Designing a minibinder against TssJ

The target is the type VI secretion system lipoprotein TssJ from Photobacterium swingsii: MKKWLNALLMASSLTGCVVYPTERVYLQPIIHTATSNTAASELVASQSCGYHAAKYDGLKQTLSDSTMTVFPSYVEDEPLSFTLVARSSVADSADALQMKENIRVVINDDKSSVYPFAVVQIFERRQGEVISRWYKAEIEVPAKNVRSLGIYVKPFMKMDTSGAEPAEIEFNFEKAAVSDIYYGSINC

The starting binder is: MLDKELDVTEEEAEEILEELYKSDGKDIEVIGNDDDIYIIWNKKENEAYVKYDGVLYIKKFDN

The two are predicted to dock like this:
Amino acid sequence: MKKWLNALLMASSLTGCVVYPTERVYLQPIIHTATSNTAASELVASQSCGYHAAKYDGLKQTLSDSTMTVFPSYVEDEPLSFTLVARSSVADSADALQMKENIRVVINDDKSSVYPFAVVQIFERRQGEVISRWYKAEIEVPAKNVRSLGIYVKPFMKMDTSGAEPAEIEFNFEKAAVSDIYYGSINC
Amino acid sequence: MLDKELDVTEEEAEEILEELYKSDGKDIEVIGNDDDIYIIWNKKENEAYVKYDGVLYIKKFDN
């Protein structure tokens, strides 16, 4: 067979897929082990496909019956943003305004700085007595100026008879640049 | 914020999401991925594509 026929066969096998080398600049998750007050953080992938080496770009923590997942978004010329996914019982859920009051953001380990941010609810899904909510948060700081990101979320827990405030769930990220391959399909 | 349910089959919904996913990974974000839901944020259009239970929605945001 001629080389042009082999090239034709390879071209036809690529018509439904896009695969290319790339570099991902992102906020890389920093995992932690379990404590008496929190479960260990768990690496999660936002995409089923897409990036290969930088696949795990979020953090999940489960406390009691609630699950919180954070995916930061890095776009060099835009404000820093992140997605928060909160899964809880219907009794323990909160709206976007209440969620904003329960989030604290630390940029570059500077706990003294206060950055304005907005939170909007994108979607919610109810499955029986469990509700999942997707929030998008945008922080008034250029993403290119961020080297590390700490996100602290107060869980929506039932009243504590001891009077103590709930501990914050901590999600930590550091900027990284990773040489990668992008697989441009939702089917992999 | 405007919600629009697209009049498409599930197969057509998947084709729409597949086309978005072929773009440079810098133009989109997957923000939901589970058995019954797939959510793609389109950064250029400031909108989310939500496939939930076989139905495709577009959720547009101001600004």

All structures and binding outcomes here come from computed predictions, not measurements.

Round 1. Problem: Binder helix residue Tyr21 hydrogen-bonds to target Gln47 and the backbone of Cys49 and Gly50, while binder Lys59 rests against target Phe123. With p.Tyr21Phe and p.Lys59Thr, does the binder become less sticky? Solution: Yes, it is predicted to be far less sticky, and the starting design stays. No reliable binding arrangement emerges. Losing the tyrosine hydroxyl or lysine's long side chain could be responsible.

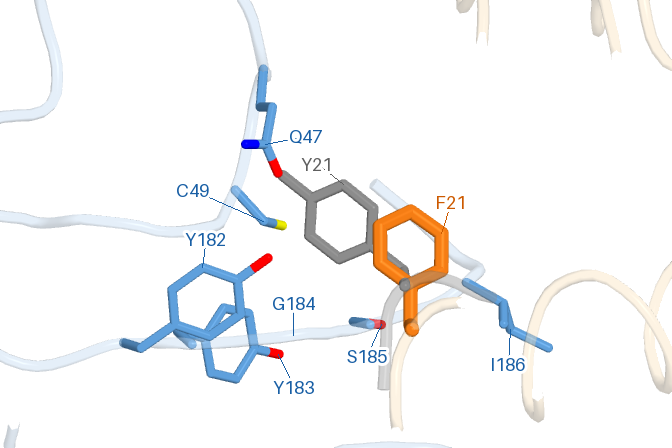
The p.Tyr21Phe swap, with the old side chain gray, the new one orange, and target residues including Gln47, Cys49 and Ile186 blue. Here and below, any dashes link polar atoms that lie close in one sampled model; the text counts only contacts that most of the models share.

Round 2. Problem: Binder Gly25, in a loop, grazes target Tyr20, Tyr51 and Tyr182. On the binder's strands, Gly32 brushes target Trp134, Ile39 meets target Phe123 and Trp134, and Tyr52 meets target Phe123 and Arg125. If we swap in p.Gly25Asp, p.Gly32Val, p.Ile39Val and p.Tyr52Trp, does the binder hold on any differently? Solution: Yes, it loses much of its predicted hold, so the swaps are dropped. Its placement becomes uncertain. Reshaped packing around the target's aromatic rings is one possible cause.

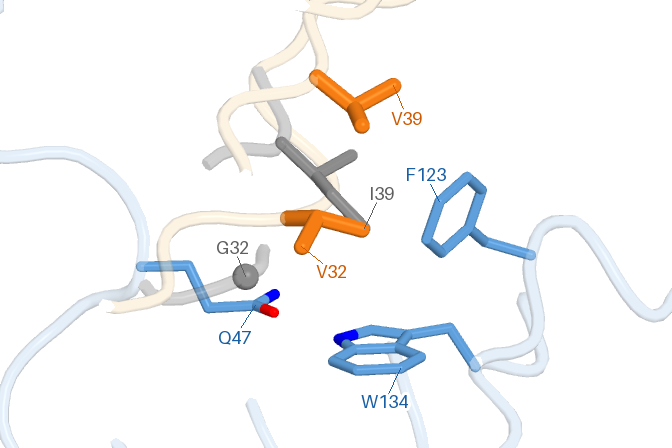
The p.Gly32Val and p.Ile39Val swaps with target Gln47, Phe123 and Trp134.

Round 3. Problem: Binder helix residue Ser23 skims target Tyr20 and Tyr182. On the binder's strands, Val30 contacts target Ser46 and Gln47, Asp34 salt-bridges target Arg125, and Tyr38 leans on target Ile186. Evaluate p.Ser23Lys, p.Val30Ile, p.Asp34Gly and p.Tyr38Pro: better binder, worse binder, or equivalent? Solution: A far worse predicted binder, which is discarded. No dependable complex is found. Proline and glycine may destabilize the strands, and glycine cannot form the salt bridge.

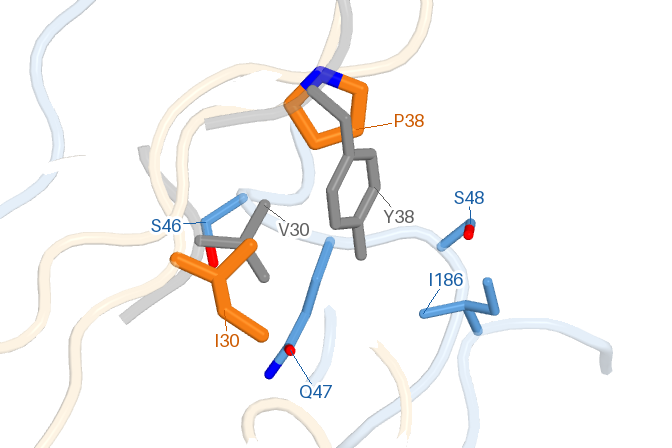
The p.Val30Ile and p.Tyr38Pro swaps with target Ser46, Gln47, Ser48 and Ile186.

Round 4. Problem: Binder strand residues Val50 and Lys59 both touch target Phe123. Would you estimate that p.Val50Ile with p.Lys59Leu improves, impairs, or maintains binding? Solution: The pair likely impairs predicted binding greatly and is dropped. The binder has no clear position on the target. Both replacements are hydrophobic, but their branched shapes may fit poorly around the ring.

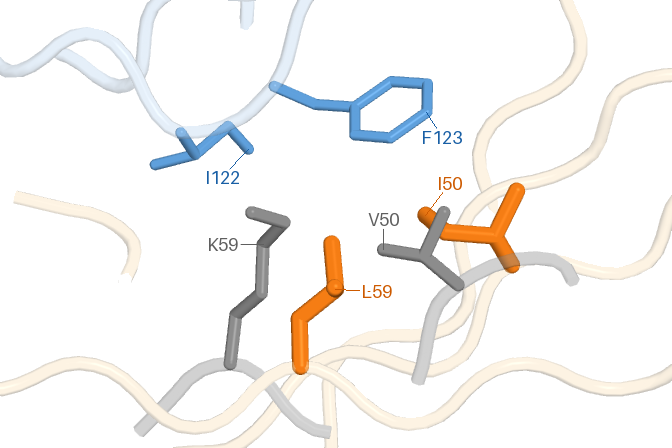
The p.Lys59Leu and p.Val50Ile swaps with target Ile122 and Phe123.

Round 5. Problem: Binder Leu17, on the helix, meets target Ile186, and binder Phe61, on the last strand, covers target Val120 and Ile122. With p.Leu17Phe and p.Phe61Met, does the binder become less sticky? Solution: Yes, predicted stickiness falls sharply, and neither swap is kept. New contacts cannot be trusted. A ring may crowd the first site, or methionine may cover the second less well.

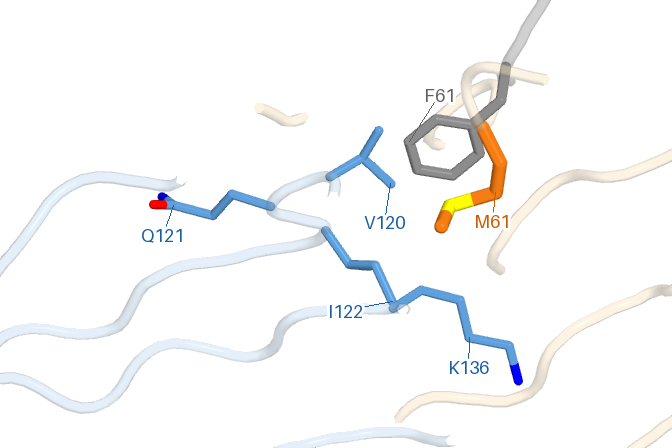
The p.Phe61Met swap, overlaid on the earlier design's pose, with target Val120 and Ile122.

Round 6. Problem: Binder Ile39, on the third strand, lies against target Phe123 and Trp134. If we swap in p.Ile39Leu alone, does the hold change? Solution: Yes, the modelled hold is far weaker, so isoleucine stays. No convincing fit emerges. Leucine is the same size, suggesting that isoleucine's shape or preference for strands matters.

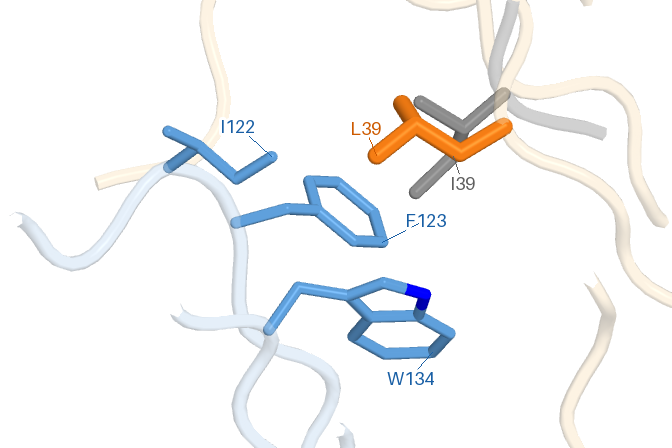
The p.Ile39Leu swap with target Ile122, Phe123 and Trp134.

Round 7. Problem: Binder Asp34, on the second strand, pairs with positively charged target Arg125. Evaluate p.Asp34Glu: better, worse, or equivalent? Solution: Far worse in the prediction, leaving the start as the best design so far. The complex is too uncertain to interpret. Charge is preserved, so glutamate's extra length may be the difficulty.

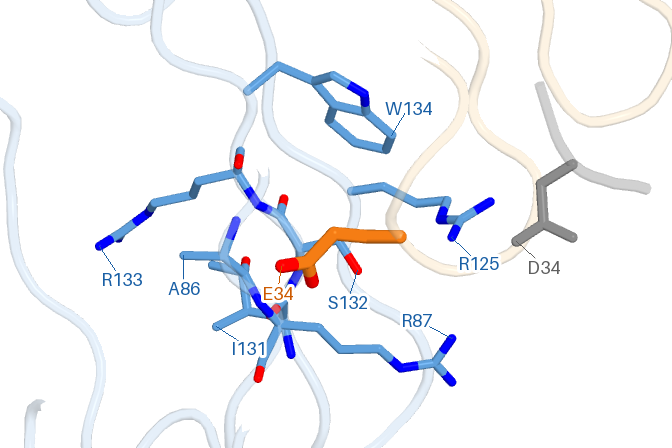
The p.Asp34Glu swap, overlaid on the earlier design's pose, with target Arg87, Arg125 and Trp134.

Round 8. Problem: Binder Tyr21 nestles against the target loops around Gln47 and Ile186. Binder Gly32 brushes target Trp134. In the binder's loops, Asp24 grazes target Tyr20, and Asp62 makes no lasting contact. Estimate whether p.Tyr21Met, p.Asp24Glu, p.Gly32Glu and p.Asp62Pro improve, impair, or maintain binding. Solution: They likely improve predicted binding, and all are carried forward. Binder Glu24 hydrogen-bonds to target Ser48 and Tyr182, while binder Glu32 salt-bridges target Arg87 and hydrogen-bonds to target Trp134. Binder Met21 makes only glancing contact, and binder Asp34 loses its salt bridge. The glutamates' reach may outweigh these losses, though no swap is tested alone.

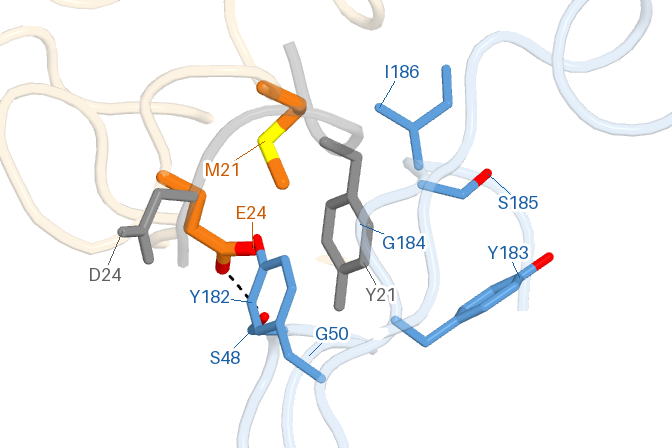
The p.Tyr21Met and p.Asp24Glu swaps with target Ser48, Tyr182 and Ile186.

Round 9. Problem: Binder helix residues Glu14 and Glu18 touch target Ile186, with Glu18 also hydrogen-bonding to target Ser185. Binder Glu32 engages target Arg87 and Trp134, and binder Asn33 hydrogen-bonds to target Gln47. With p.Glu14Met, p.Glu18Phe, p.Glu32Leu and p.Asn33Ser, is the binder less sticky? Solution: Yes, far less by prediction, so the round 8 design stays. The binder shifts: its Met14 and Phe18 make little or no contact, while its Leu32 and Ser33 meet target Ser46. Replacing charged groups with hydrophobic ones probably removes bonds that orient it.

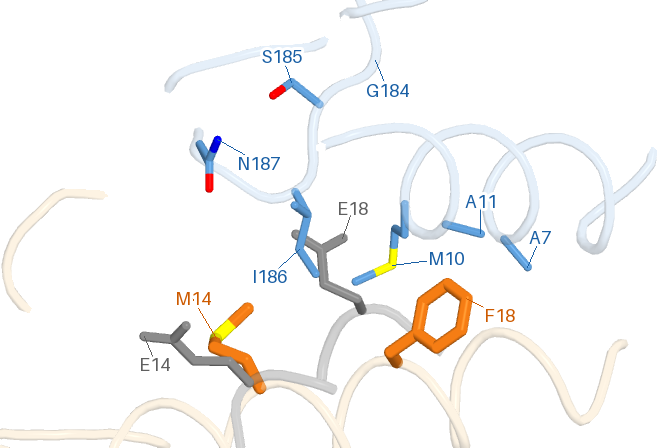
The p.Glu18Phe and p.Glu14Met swaps with target Ser185, Ile186 and Asn187.

Round 10. Problem: Binder Leu17 and Tyr38 contact target Ile186, binder Asn33 hydrogen-bonds to target Gln47, and binder loop residue Asp36 engages target Arg125 and Gln127. If we swap in p.Leu17Val, p.Asn33Val, p.Asp36Ser and p.Tyr38Phe, does the binder hold on differently? Solution: Yes, its computed hold drops steeply, and the swaps are discarded. Where it sits is unclear. Lost polar bonds or thinner packing could each contribute.

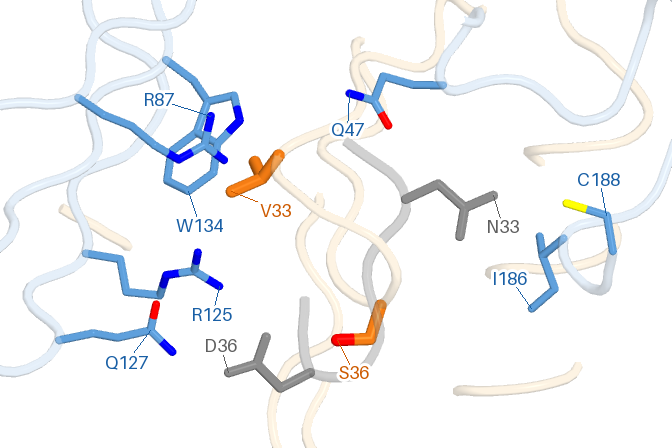
The p.Asn33Val and p.Asp36Ser swaps, overlaid on the earlier design's pose, with target Gln47, Arg125 and Gln127.

Round 11. Problem: Binder loop residue Asp27 has no stable target partner, while binder strand residue Ile37 touches target Phe123 and Trp134. Evaluate p.Asp27Gly with p.Ile37Leu: better, worse, or equivalent? Solution: A better predicted binder, which becomes the best design so far. Binder Leu37 keeps both aromatic contacts and also reaches target Arg125. Elsewhere, binder Lys43 gains a salt bridge to target Glu138. Leucine may suit this patch better, though its effect cannot be separated from glycine's.

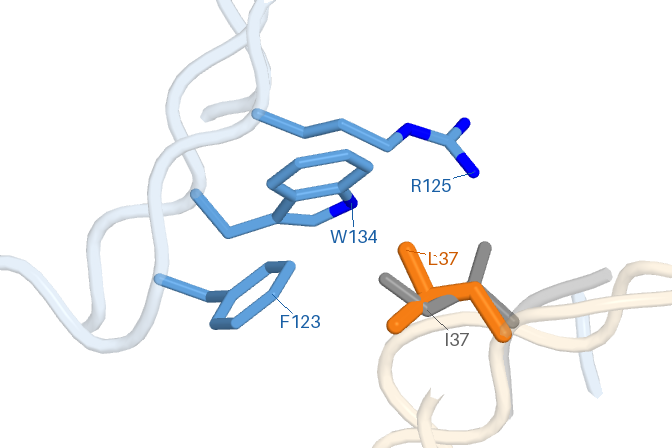
The p.Ile37Leu swap with target Phe123, Arg125 and Trp134.

Round 12. Problem: Binder Asp36 salt-bridges target Arg125, and binder Leu37 lies against target Phe123, Arg125 and Trp134. Estimate whether p.Asp36Ala with p.Leu37Met improves, impairs, or maintains binding. Solution: The pair is expected to impair binding severely and is dropped. Neither new residue holds target Arg125, the binder shifts, and its Glu24 loses its hydrogen bonds. This suggests the arginine is an anchor.

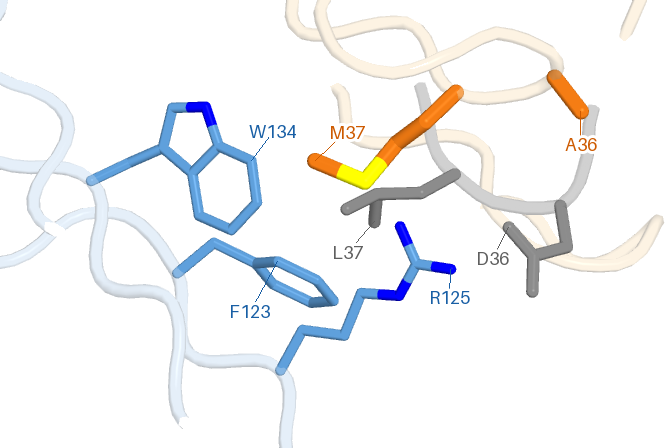
The p.Leu37Met and p.Asp36Ala swaps with target Phe123, Arg125 and Trp134.

Round 13. Problem: Binder Asp3, on the first strand, makes no persistent target contact. With p.Asp3Glu, does the binder become less sticky? Solution: No, it is predicted to be stickier, and the swap is kept. Binder Glu3 also lacks a steady partner, so contacts do not explain the gain.

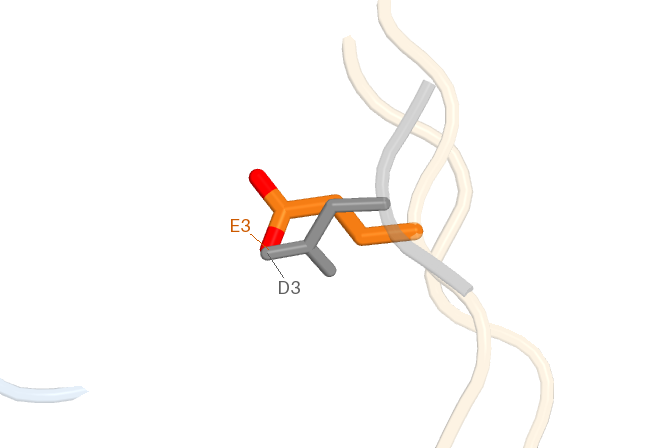
The p.Asp3Glu swap, with no target residue near enough to draw.

Round 14. Problem: Binder Val30, on the second strand, rests against target Gln47 and Ser48. If we swap in p.Val30Asn, does the hold change? Solution: Yes, much of the predicted hold is lost, so valine stays. Asparagine hydrogen-bonds to the backbone of target Gln47, but the binder's helix loses contacts with target Ser185 and Ile186. Valine's compact, nonpolar shape may help keep these neighboring regions seated.

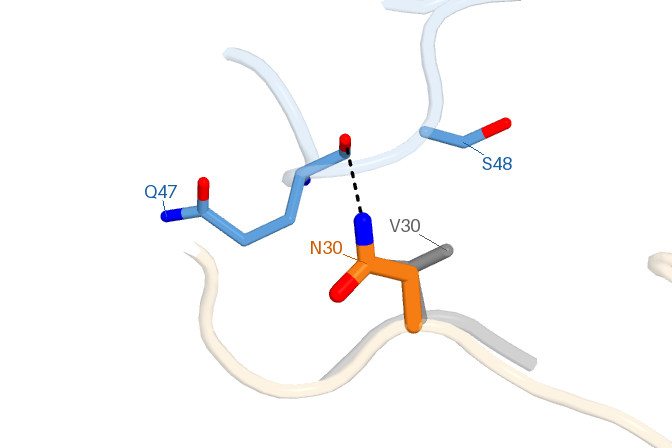
The p.Val30Asn swap with target Gln47 and Ser48.

Round 15. Problem: Binder helix residue Glu18 hydrogen-bonds to target Ser185, Asn187 and the backbone of Ile186. Estimate whether p.Glu18Ala improves, impairs, or maintains binding. Solution: It likely maintains binding, with about the same prediction, and is not adopted. Alanine makes no lasting contact, and binder Glu14 leaves target Ile186. The lost bonds may offer little advantage over bonding with water.

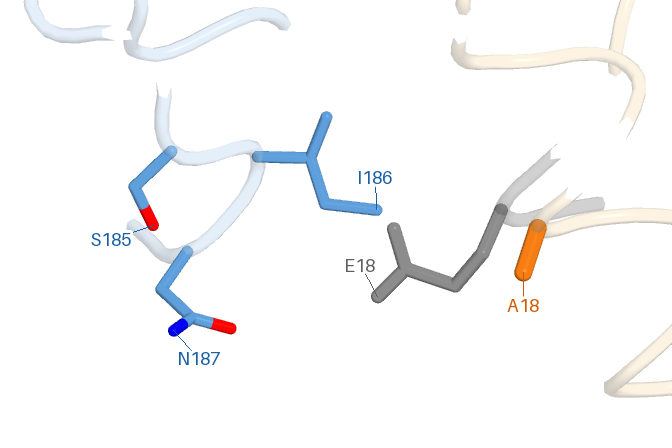
The p.Glu18Ala swap with target Ser185, Ile186 and Asn187.

The overall best design comes from round 13 and is predicted to bind far better than the start. It carries p.Asp3Glu, p.Tyr21Met, p.Asp24Glu, p.Asp27Gly, p.Gly32Glu, p.Ile37Leu and p.Asp62Pro: MLEKELDVTEEEAEEILEELMKSEGKGIEVIENDDDLYIIWNKKENEAYVKYDGVLYIKKFPN

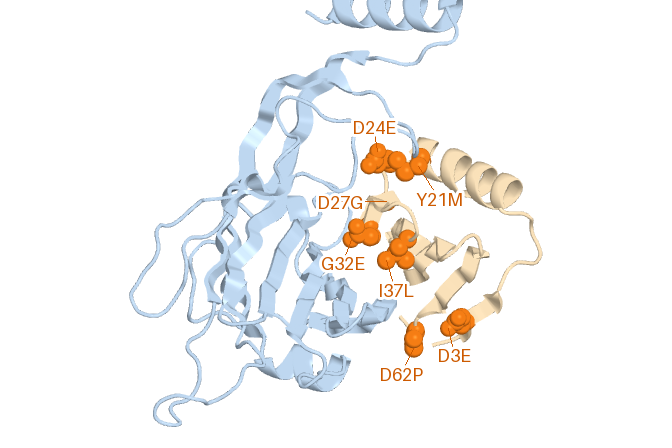
The final complex, with the target pale blue, the binder pale orange, and side chains that differ from the start as orange spheres.

The predictions favor a hydrophobic binder sheet, built from Ile31, Leu37, Ile39, Trp41, Val50 and Tyr52, over target Ile122, Phe123 and Trp134. They also favor nonpolar packing from binder Leu17 and Tyr38 at target Ile186, and from binder Val30 at target Gln47. Around these patches, acidic side chains fare well: binder Asp34 and Asp36 both pair with target Arg125 in the final model, binder Glu24 reaches target Ser48 and Tyr182, and binder Glu32 reaches target Trp134. Many of these preferences rest on grouped swaps or contacts alone.

The predictions disfavor leucine at binder position 39, glutamate at 34 and asparagine at 30, along with combinations that remove the acids facing target Arg125. Binder Glu18 appears dispensable despite its hydrogen bonds, and binder Tyr21 can give way to methionine alongside other swaps.